Nanobody design against a campanulid longin domain-containing protein

The target was a longin domain-containing protein from campanulids, with the sequence: MVKLTIVGRVSDGLPLAKGPRYVDEENHNFAIYKQQGEFILQEISREALPPLRMIIRVDHHCLSYMVENGICFITLCDSSYPRKLAFHYLQDLQKEFEKFERSLIDKITKPYSFVKFGNSVFEVI

The starting nanobody, numbered sequentially along its chain, was: QVQLQESGGGSVQAGGSLRLSCVASGSTSNIELMDWYRQAPGKQRELVAGISRAGKAGYGDFVKGRFTISRDNAKNTVYLQMDSLKPEDTAVYYCAAGILDGDIIELGYWGHGTQVTVSS

Folding the sequences together gives this model.
């Protein structure tokens, strides 16, 4: 099951949104996986990683990501979660993200402050 | 199919230095990413540093310039130079490799780990 999703801007490595909003932050894994996702976003921003699809397998979880049009979509799933479903989910997020005006996104300067995306997209999915 | 062996761990006083090495063997031609992770007892495994085949490096926030990752592609070896060590750096340090398969990089190969202990 998808447990954590991060959407970030590649140009400066800024995380824009995370979901779902009700994620239990008392989970010890949440902070570590969030840090791992933020690191991956920075690596893509610095061109150390290709702007492709990637799976990172750690313990019983997988971090999967894809990059499209300068935006990185990252999700945490159980290691048993099918690869096809993870990337299908990321593709659906990318389609929803493209419904927002680029000028709105370009103005974001604070981490995780694209609350409009988080509220409207993660609650529907 | 890929085996990773860490070395260079040990005990050191706070403020000291250690250099970790990780050698990859087996089917190494598709290794695109080599990373270091660490895990302290009772804690989750956390990313320390990563380096691409092209030599681009990234670091976790807690590193704050104290560690340097480097890579020798000819030897299939990645290094982690750790300076200004603190007691909170005490952990088992794991090497990980990311393999390119089609258009997906899968970071799924892990070494056995090497212990780093920093005394106050």
């Amino acid at each position: 099951m998808v447990k954590l999703t991060i959407v970030g801007r590649v140009s400066d490595g800024l995380p824009l949104a995370k979901g779902p909003r009700y994620v239990d932050e008392e989970n010890h894994n949440f902070a570590i996986y969030k840090q791992q996702g933020e690191f991956i976003l920075q690596e893509i921003s610095r061109e150390a990683l290709p702007p492709l699809r990637m799976i990172i397998r750690v313990d019983h979880h997988c971090l999967s990501y894809m990059v499209e049009n300068g935006i990185c979509f990252i999700t945490l799933c159980d290691s048993s979660y099918p690869r096809k479903l993870a990337f299908h989910y990321l593709q659906d997020l990318q389609k929803e993200f493209e419904k927002f005006e680029r000028s709105l996104i370009d103005k974001i300067t604070k981490p995780y402050s694209f609350v409009k995306f988080g509220n409207s997209v993660f609650e529907v999915i | 199919q890929v085996q990773l062996q860490e070395s260079g761990g040990g005990s050191v006083q706070a403020g000291g230095s250690l250099r970790l090495s990780c050698v990859a063997s087996g089917s190494t031609s598709n290794i695109e990413l080599m990373d270091w992770y660490r895990q302290a007892p009772g804690k989750q495994r956390e990313l320390v540093a990563g380096i691409s085949r092209a030599g681009k490096a990234g670091y976790g926030d807690f590193v704050k310039g104290r560690f340097t990752i480097s890579r020798d592609n000819a030897k299939n070896t990645v290094y982690l130079q750790m300076d200004s060590l603190k007691p909170e750096d005490t952990a088992v340090y794991y090497c990980a490799a990311g393999i390119l398969d089609g258009d997906i990089i899968e970071l799924g190969y892990w070494g056995h780990g090497t212990q780093v202990t920093v005394s106050s």

All structures and binding effects described here were computed, and none should be taken as an experimental measurement.

Trial 1 combined Leu33Phe in the binder's CDR1 with Ser52Gly in CDR2, and the variant ranked far lower than the starting design. Leu33 had rested against target Leu49 and Met54, and Ser52 against target Ala48. The variant could not be placed on the target with confidence, so its contacts were unknown. A rigid ring may have fitted poorly where leucine had been, or glycine may have loosened CDR2. The starting design remained the parent sequence.

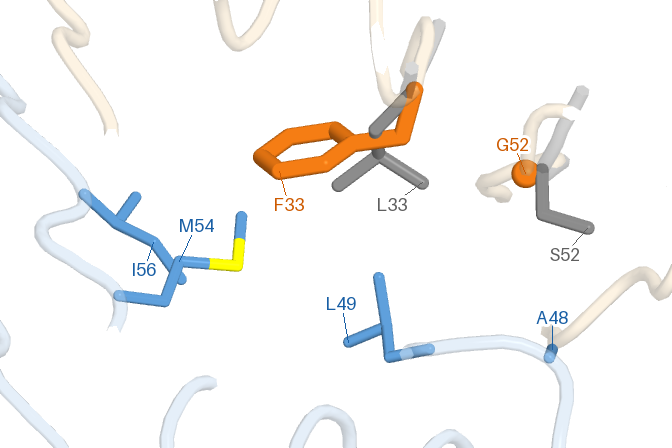
Leu33Phe and Ser52Gly overlaid on the parent's pose near target Ala48, Leu49 and Met54, with old side chains in gray, new ones in orange and target residues in blue. Here and below, any dashes link polar atoms that lie close in one sampled model; the discussion ignores those that don't recur across predictions.

Trial 2 made Ser52Thr and Tyr59His in CDR2 and Asp103Ala in CDR3, which together were expected to reduce affinity. Thr52 only grazed target Ala48, where serine had fitted closely. His59 stayed at the fringe of target Phe39 and Glu43, adding a faint contact with Arg46, and Ala103 lay as loosely against target Leu52 and Arg53 as aspartate had. The poorer fit of the branched threonine was a possible cause, though it was not isolated. None of the three was kept.

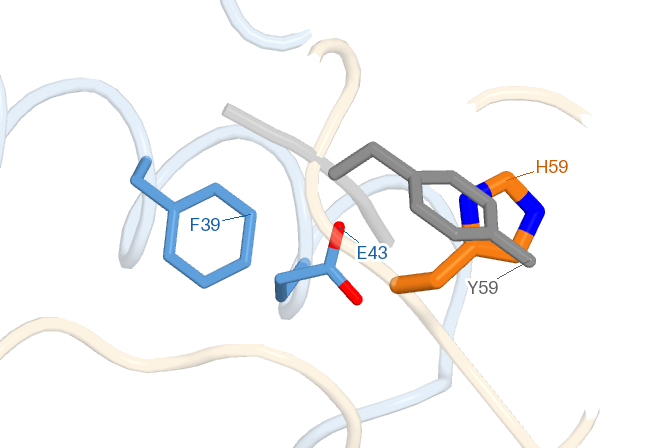
Tyr59His with target Phe39 and Glu43.

Trial 3 tested Tyr59Phe alone, and the variant was predicted to bind more tightly. Removing the hydroxyl changed little locally: the ring brushed target Glu43 and Ala48 instead of Phe39 and Glu43. In CDR3, binder Glu106 gained a contact with target Ile55. This suggested a small adjustment in how the nanobody sat, although the contacts did not clearly explain the gain. The variant became the parent sequence.

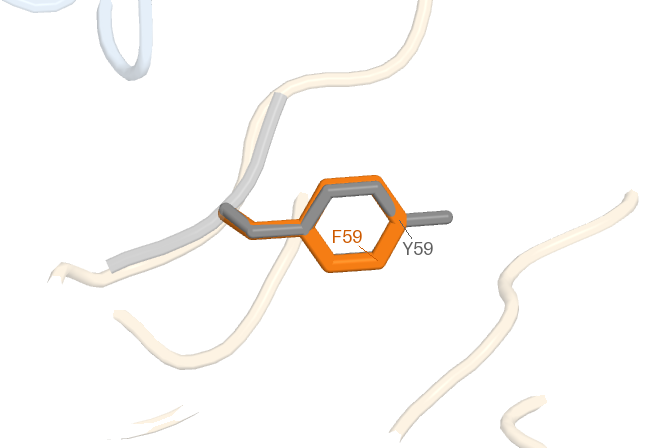
Tyr59Phe, with no target residue near enough to be drawn.

Trial 4 introduced Gly58Pro in CDR2 with Asp101Ser and Ile104Val in CDR3, and it ranked much lower. The nanobody adopted a different pose. Asp101 had formed a salt bridge with target Arg83 and a hydrogen bond involving the backbone, whereas the neutral Ser101 made no lasting contact. Ile104 had reached target Arg53, Ile55, Arg83 and Phe87, but the shorter valine met only Ile55. Pro58 skimmed target Arg46, where glycine had lain near Glu47 and Ala48. Lost charge pairing, reduced packing and a constrained CDR2 backbone could all have contributed, and the variant was dropped.

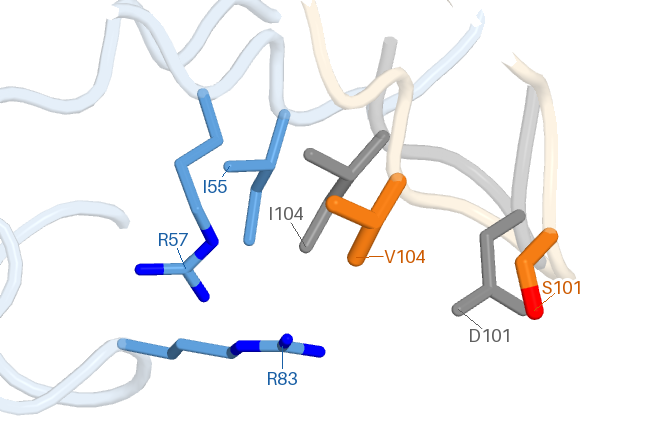
Ile104Val and Asp101Ser with target Ile55, Arg57 and Arg83.

Trial 5 paired Gly58His with Gly108Ala in CDR3 and was predicted to bind more weakly. The added methyl of Ala108 made firmer contact with target Arg57, while His58 only brushed target Ala48. Elsewhere, binder Leu33 lost its contacts with target Pro50 and Met54, and binder Asp61 lost a salt bridge with target Arg46. Filling the space beside the two glycines may have disturbed more than it added. Both glycines were retained.

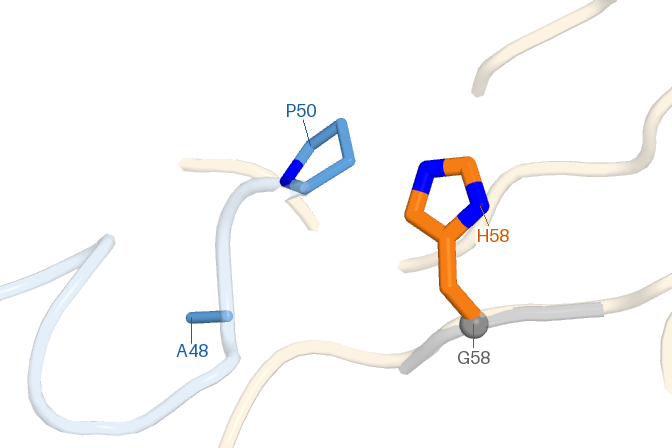
Gly58His with target Ala48 and Pro50.

In trial 6, Gly58Ser, Phe59Lys and Glu106Asn were expected to reduce affinity sharply. No reliable complex emerged. Glu106 had lain against target Ile55 and Arg57 and formed salt bridges with Arg57 and Arg83, and the shorter, neutral asparagine could offer neither the same reach nor the charge. The two CDR2 residues had made only marginal contacts, but their replacement might also have mattered. The parent sequence stood.

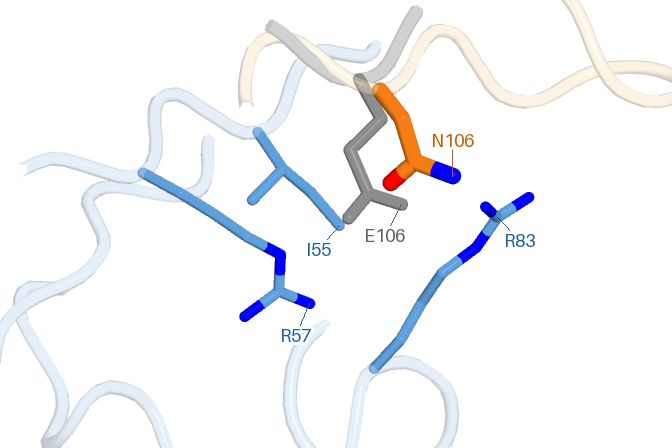
Glu106Asn overlaid on the parent's pose beside target Ile55, Arg57 and Arg83.

Trial 7 made three CDR3 replacements, Ile99Thr, Ile104Phe and Glu106Tyr, and ranked higher. Phe104 kept isoleucine's contacts with target Arg53, Ile55 and Phe87 but not Arg83. Tyr106 gave up both salt bridges and instead lay against target Ile55, Arg57 and Arg83. Aromatic rings plausibly suited this patch because they can cover nonpolar side chains and also lie along the stems and flat charged ends of arginines. Position 99 had no stable target contact before or after. Binder Glu46 gained contact with target Phe39, while binder Asp101 lost its packing and hydrogen bond with Arg83. No single replacement could be credited, and all three entered the parent sequence.

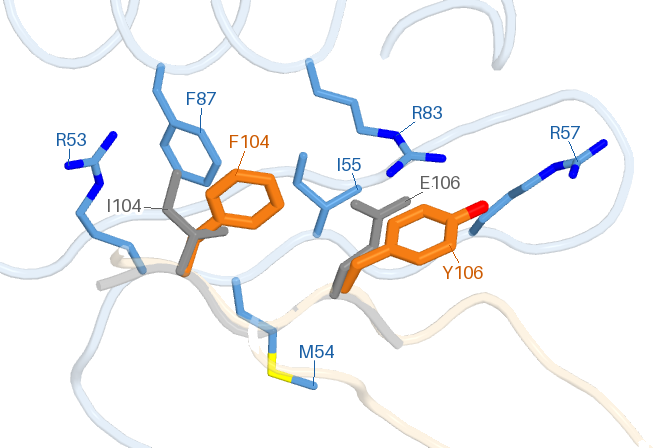
Ile104Phe and Glu106Tyr with target Arg53, Ile55, Arg57, Arg83 and Phe87.

Trial 8 tried Leu33Tyr with Gly108Ala, and the variant ranked far lower. Leu33 had been seated on target Pro50 and Met54, and Gly108 had lain lightly against target Arg57, but the variant had no dependable pose. Ala108 had still allowed a complex in trial 5, whereas both variants with a ring at binder position 33 lacked a convincing one. That cast suspicion on the ring without proving it responsible. Neither replacement was adopted.

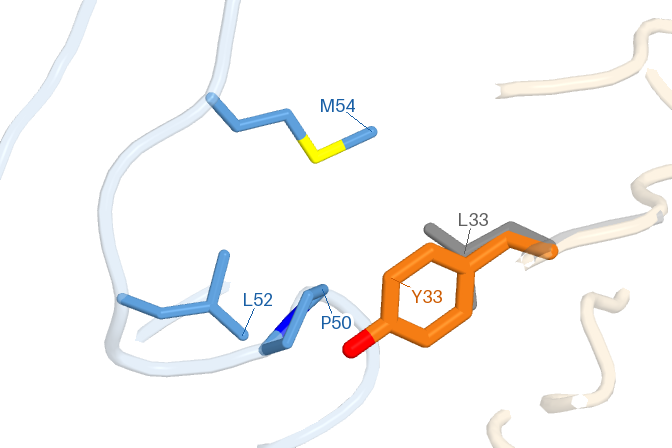
Leu33Tyr overlaid on the parent's pose near target Pro50, Leu52 and Met54.

Trial 9 changed CDR3 through Asp103Arg, Phe104His and Leu107Phe, and was predicted to bind much more weakly. Its placement was too uncertain to show contacts. In the parent sequence, Asp103 formed a salt bridge with target Arg53, so arginine would have brought like charges together. Histidine offered a more polar ring to target Ile55 and Phe87. Leu107 had packed against target Met54 and Ile56 while its backbone hydrogen-bonded to Ile55 and Arg57, a strand pairing that a bulkier side chain might have strained. The set was discarded.

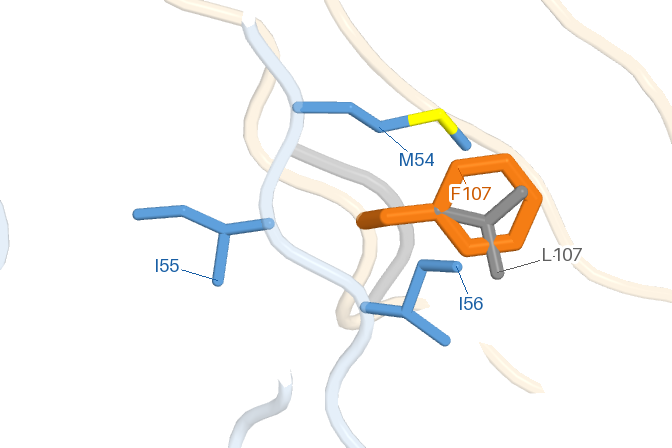
Leu107Phe overlaid on the parent's pose beside target Met54, Ile55 and Ile56.

Trial 10, with Phe59Ser, Asp101Arg and Asp103Glu, also ranked far below the parent sequence. Glu103 preserved the salt bridge with target Arg53, though not aspartate's close packing. Arg101 put a positive charge near target Arg83, where an acidic side chain had been, making repulsion a likely contributor. Ser59 remained peripheral, near target Glu43, Arg46 and Ala48, and binder Leu47 gained contact with target Phe39. Nothing was carried forward.

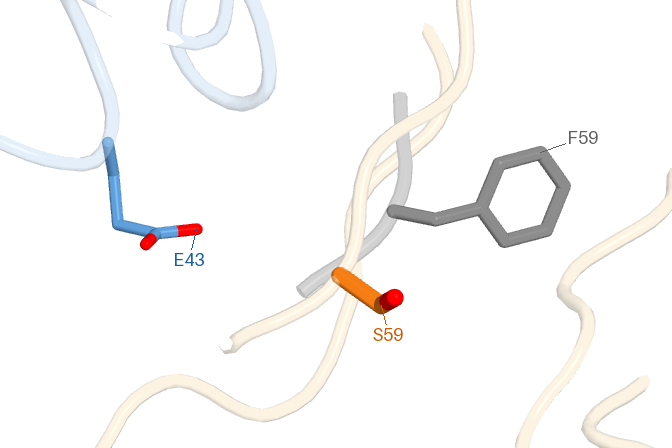
Phe59Ser with target Glu43.

Trial 11 combined Asp103Tyr and Ile105Asn, for a large predicted reduction in affinity. The binder's position on the target could not be established. Tyrosine removed the charge that had paired with target Arg53. Ile105 had covered target Leu52 and Met54 while its backbone bonded to Arg53 and Ile55. Asparagine is polar and less inclined to form a strand, so it may have undermined both roles. The parent sequence was unchanged.

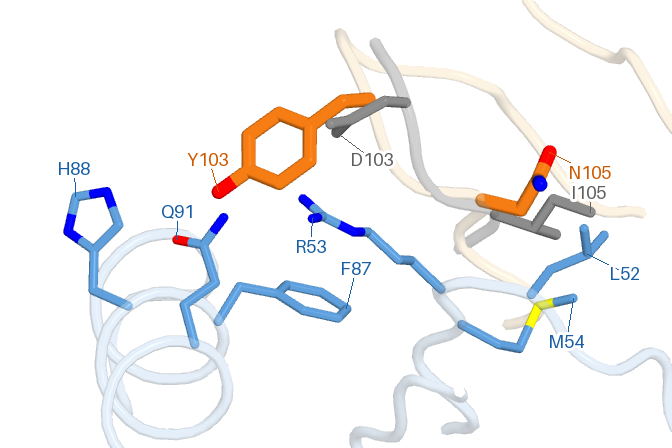
Ile105Asn and Asp103Tyr with target Leu52, Arg53, Met54 and Phe87.

Trial 12 restored two starting residues through Phe59Tyr and Tyr106Glu, and ranked much lower. Tyr59 made the same faint contacts with target Glu43 and Ala48 as phenylalanine. Glu106 packed and formed a salt bridge with target Arg57, but lost tyrosine's contacts with Ile55 and Arg83. The ring's broader coverage appeared to be worth more than the charge, although trial 3 suggested that Tyr59 carried part of the cost. Phe59 and Tyr106 stayed.

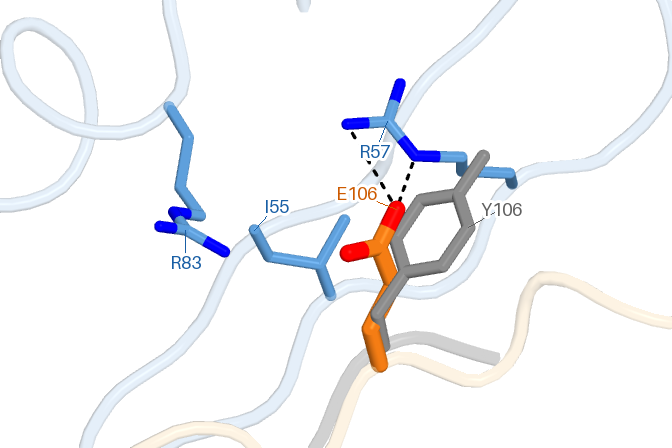
Tyr106Glu with target Ile55, Arg57 and Arg83.

Trial 13 added Thr99Arg to Phe59Tyr and Tyr106Glu, and was likewise predicted to bind far more weakly than the parent sequence. Arg99, like threonine, found no stable partner on the target, and Tyr59 remained marginal. Glu106 now formed salt bridges with both target Arg57 and Arg83, but without the ring's packing. Even two charge pairs did not rescue the combination, which was set aside.

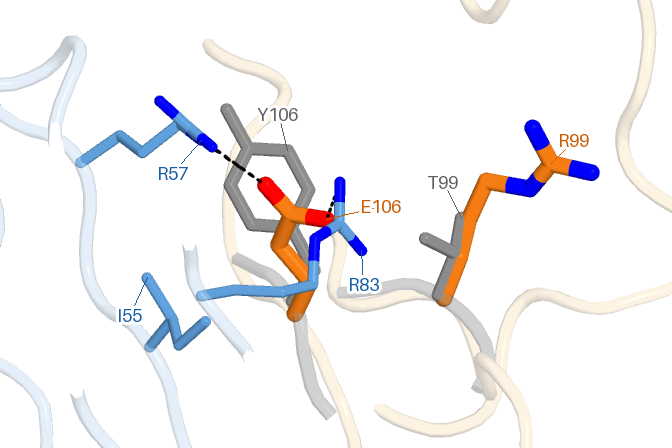
Tyr106Glu and Thr99Arg, shown with target Ile55, Arg57 and Arg83.

Trial 14 joined Ile31Leu in CDR1 to Phe59Tyr and Tyr106Glu, and was expected to reduce affinity greatly. Neither residue at position 31 engaged the target steadily, Tyr59 stayed at the edge, and Glu106 again exchanged packing for salt bridges with target Arg57 and Arg83. The framework contacts rearranged, with binder Gln44 moving from target Gln36 to Ile32 and binder Leu47 from target Ala48 to Phe39. Binder Lys56 also gained a salt bridge with target Glu47. The two shared reversions were the likeliest cause of the loss, and the parent sequence was retained.

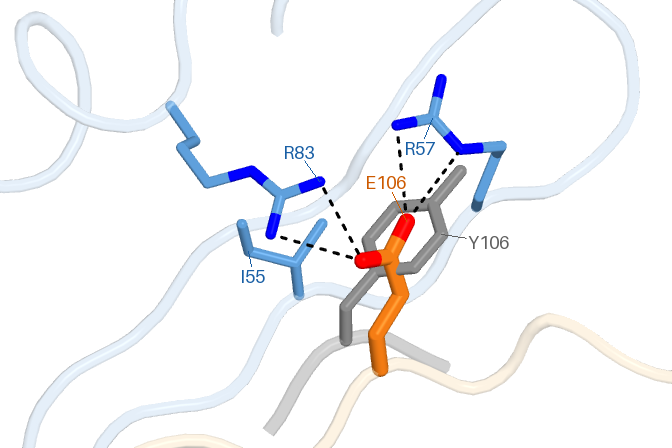
Tyr106Glu beside target Ile55, Arg57 and Arg83.

Trial 15 made Phe59Leu and Leu107Arg, and the design ranked far lower. Arg107 kept the backbone hydrogen bonds with target Ile55 and Arg57 and the contact with Ile56, but lost leucine's contact with Met54. The pose shifted, Leu59 gained a backbone hydrogen bond with target Arg46, and the framework contacts rearranged much as in trial 14. A charged side chain probably suited the nonpolar face of the target strand poorly, even with the backbone pairing intact. Both replacements were rejected.

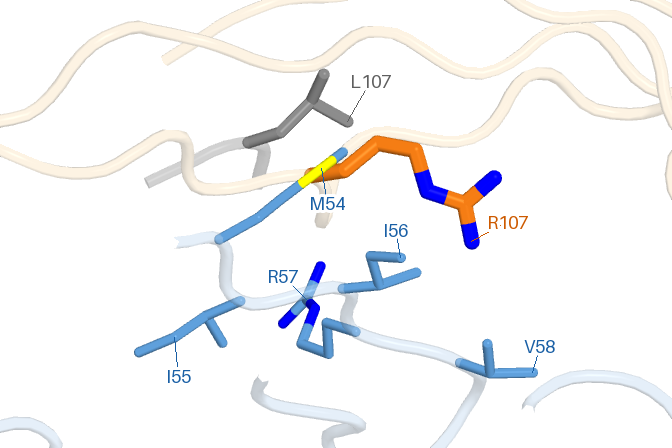
Leu107Arg with target Met54, Ile55, Ile56 and Arg57.

Trial 16 brought in Leu33Arg and, in CDR3, Leu100Met, which were expected to enhance affinity. Arg33 exchanged leucine's packing against target Pro50 and Met54 for a hydrogen bond to the backbone of target Ala48. Its long, flexible side chain may have reached this loop in a way that the rigid rings tried earlier could not. Binder Leu47 also gained contact with target Glu43. Position 100 had no persistent target contact with either residue, making Arg33 the more evident explanation, though an indirect effect of methionine remained possible. Both joined the parent sequence.

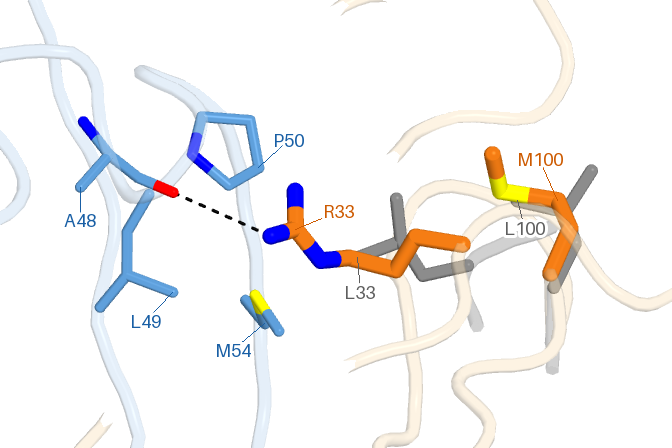
Leu33Arg and Leu100Met, shown with target Ala48, Leu49, Pro50 and Met54.

Trial 17 tested Ile105Trp with Tyr106Leu and was predicted to bind much more weakly. Trp105 reproduced isoleucine's contacts with target Leu52 and Met54 and its backbone bonds, gaining no new partner for its bulk. Leu106 still touched target Ile55 and Arg83, but lost the contact with Arg57 and a hydrogen bond that tyrosine made to Arg83 in this parent sequence. The salt bridge between binder Asp103 and target Arg53 also disappeared. Hydrophobicity alone seemed insufficient at position 106, though tryptophan might have shared the blame. The pair was not kept.

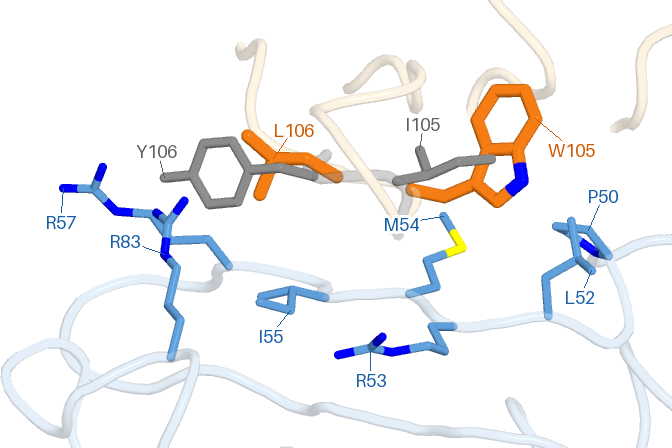
Ile105Trp and Tyr106Leu with target Leu52, Met54, Ile55, Arg57 and Arg83.

Trial 18 made the single replacement Phe104Asn, which ranked far lower. Asparagine still reached target Arg53 and Phe87 but no longer covered Ile55. The binder also lost hydrogen bonds from Arg33 to target Ala48 and from Gln44 to target Gln36, along with the salt bridge from Asp103 to target Arg53. Because this replacement stood alone, it showed the importance of position 104 directly, and the distant losses suggested that the ring helped seat the whole nanobody. Phe104 was retained.

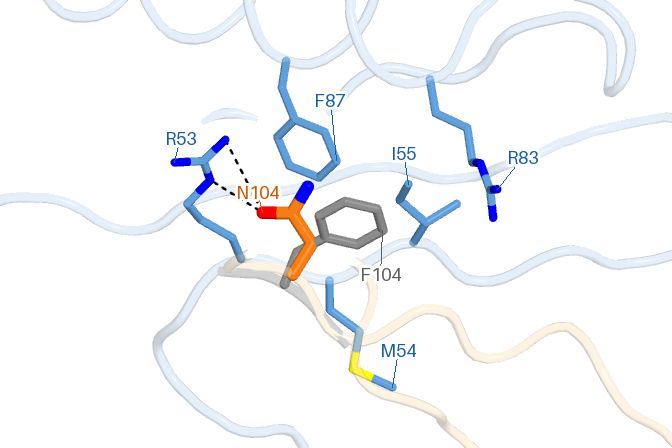
Phe104Asn with target Arg53, Ile55, Arg83 and Phe87.

The best design was that of trial 16, carrying Leu33Arg, Tyr59Phe, Ile99Thr, Leu100Met, Ile104Phe and Glu106Tyr. It ranked far higher than the starting design, and its interface was predicted with confidence.

Its sequence was: QVQLQESGGGSVQAGGSLRLSCVASGSTSNIERMDWYRQAPGKQRELVAGISRAGKAGFGDFVKGRFTISRDNAKNTVYLQMDSLKPEDTAVYYCAAGTMDGDFIYLGYWGHGTQVTVSS

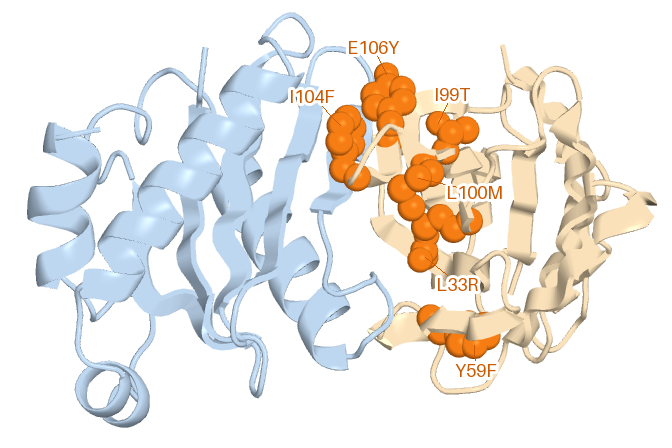
The whole final complex, with the target in pale blue, the binder in pale orange and side chains that differ from the start as orange spheres.

The predictions favored a binder whose CDR3 paired with the target strand from Arg53 to Val58. Binder Ile105 and Leu107 supplied the backbone hydrogen bonds and placed aliphatic side chains against target Leu52, Met54 and Ile56. Between and beside them, aromatic residues were preferred: binder Phe104 against target Arg53, Ile55 and Phe87, and binder Tyr106 across target Ile55, Arg57 and Arg83. Binder Asp101 and Asp103 supplied negative charge for target Arg83 and Arg53. Outside CDR3, the favored design had Arg33 reaching the backbone of target Ala48 and Phe59 at the edge of the site. Framework Gln44, Arg45, Leu47, Asp61 and Trp110 added contacts but were never varied.

The predictions disfavored a small polar residue at binder position 104, the only loss traced to a single replacement. With less certainty, because they came in combinations, they also argued against positive charge at 101 or 103, polar or bulkier residues at 105 and 107, giving up the ring at 106 even for salt bridges, aromatic rings at 33, and replacing Ser52, Gly58 or Gly108.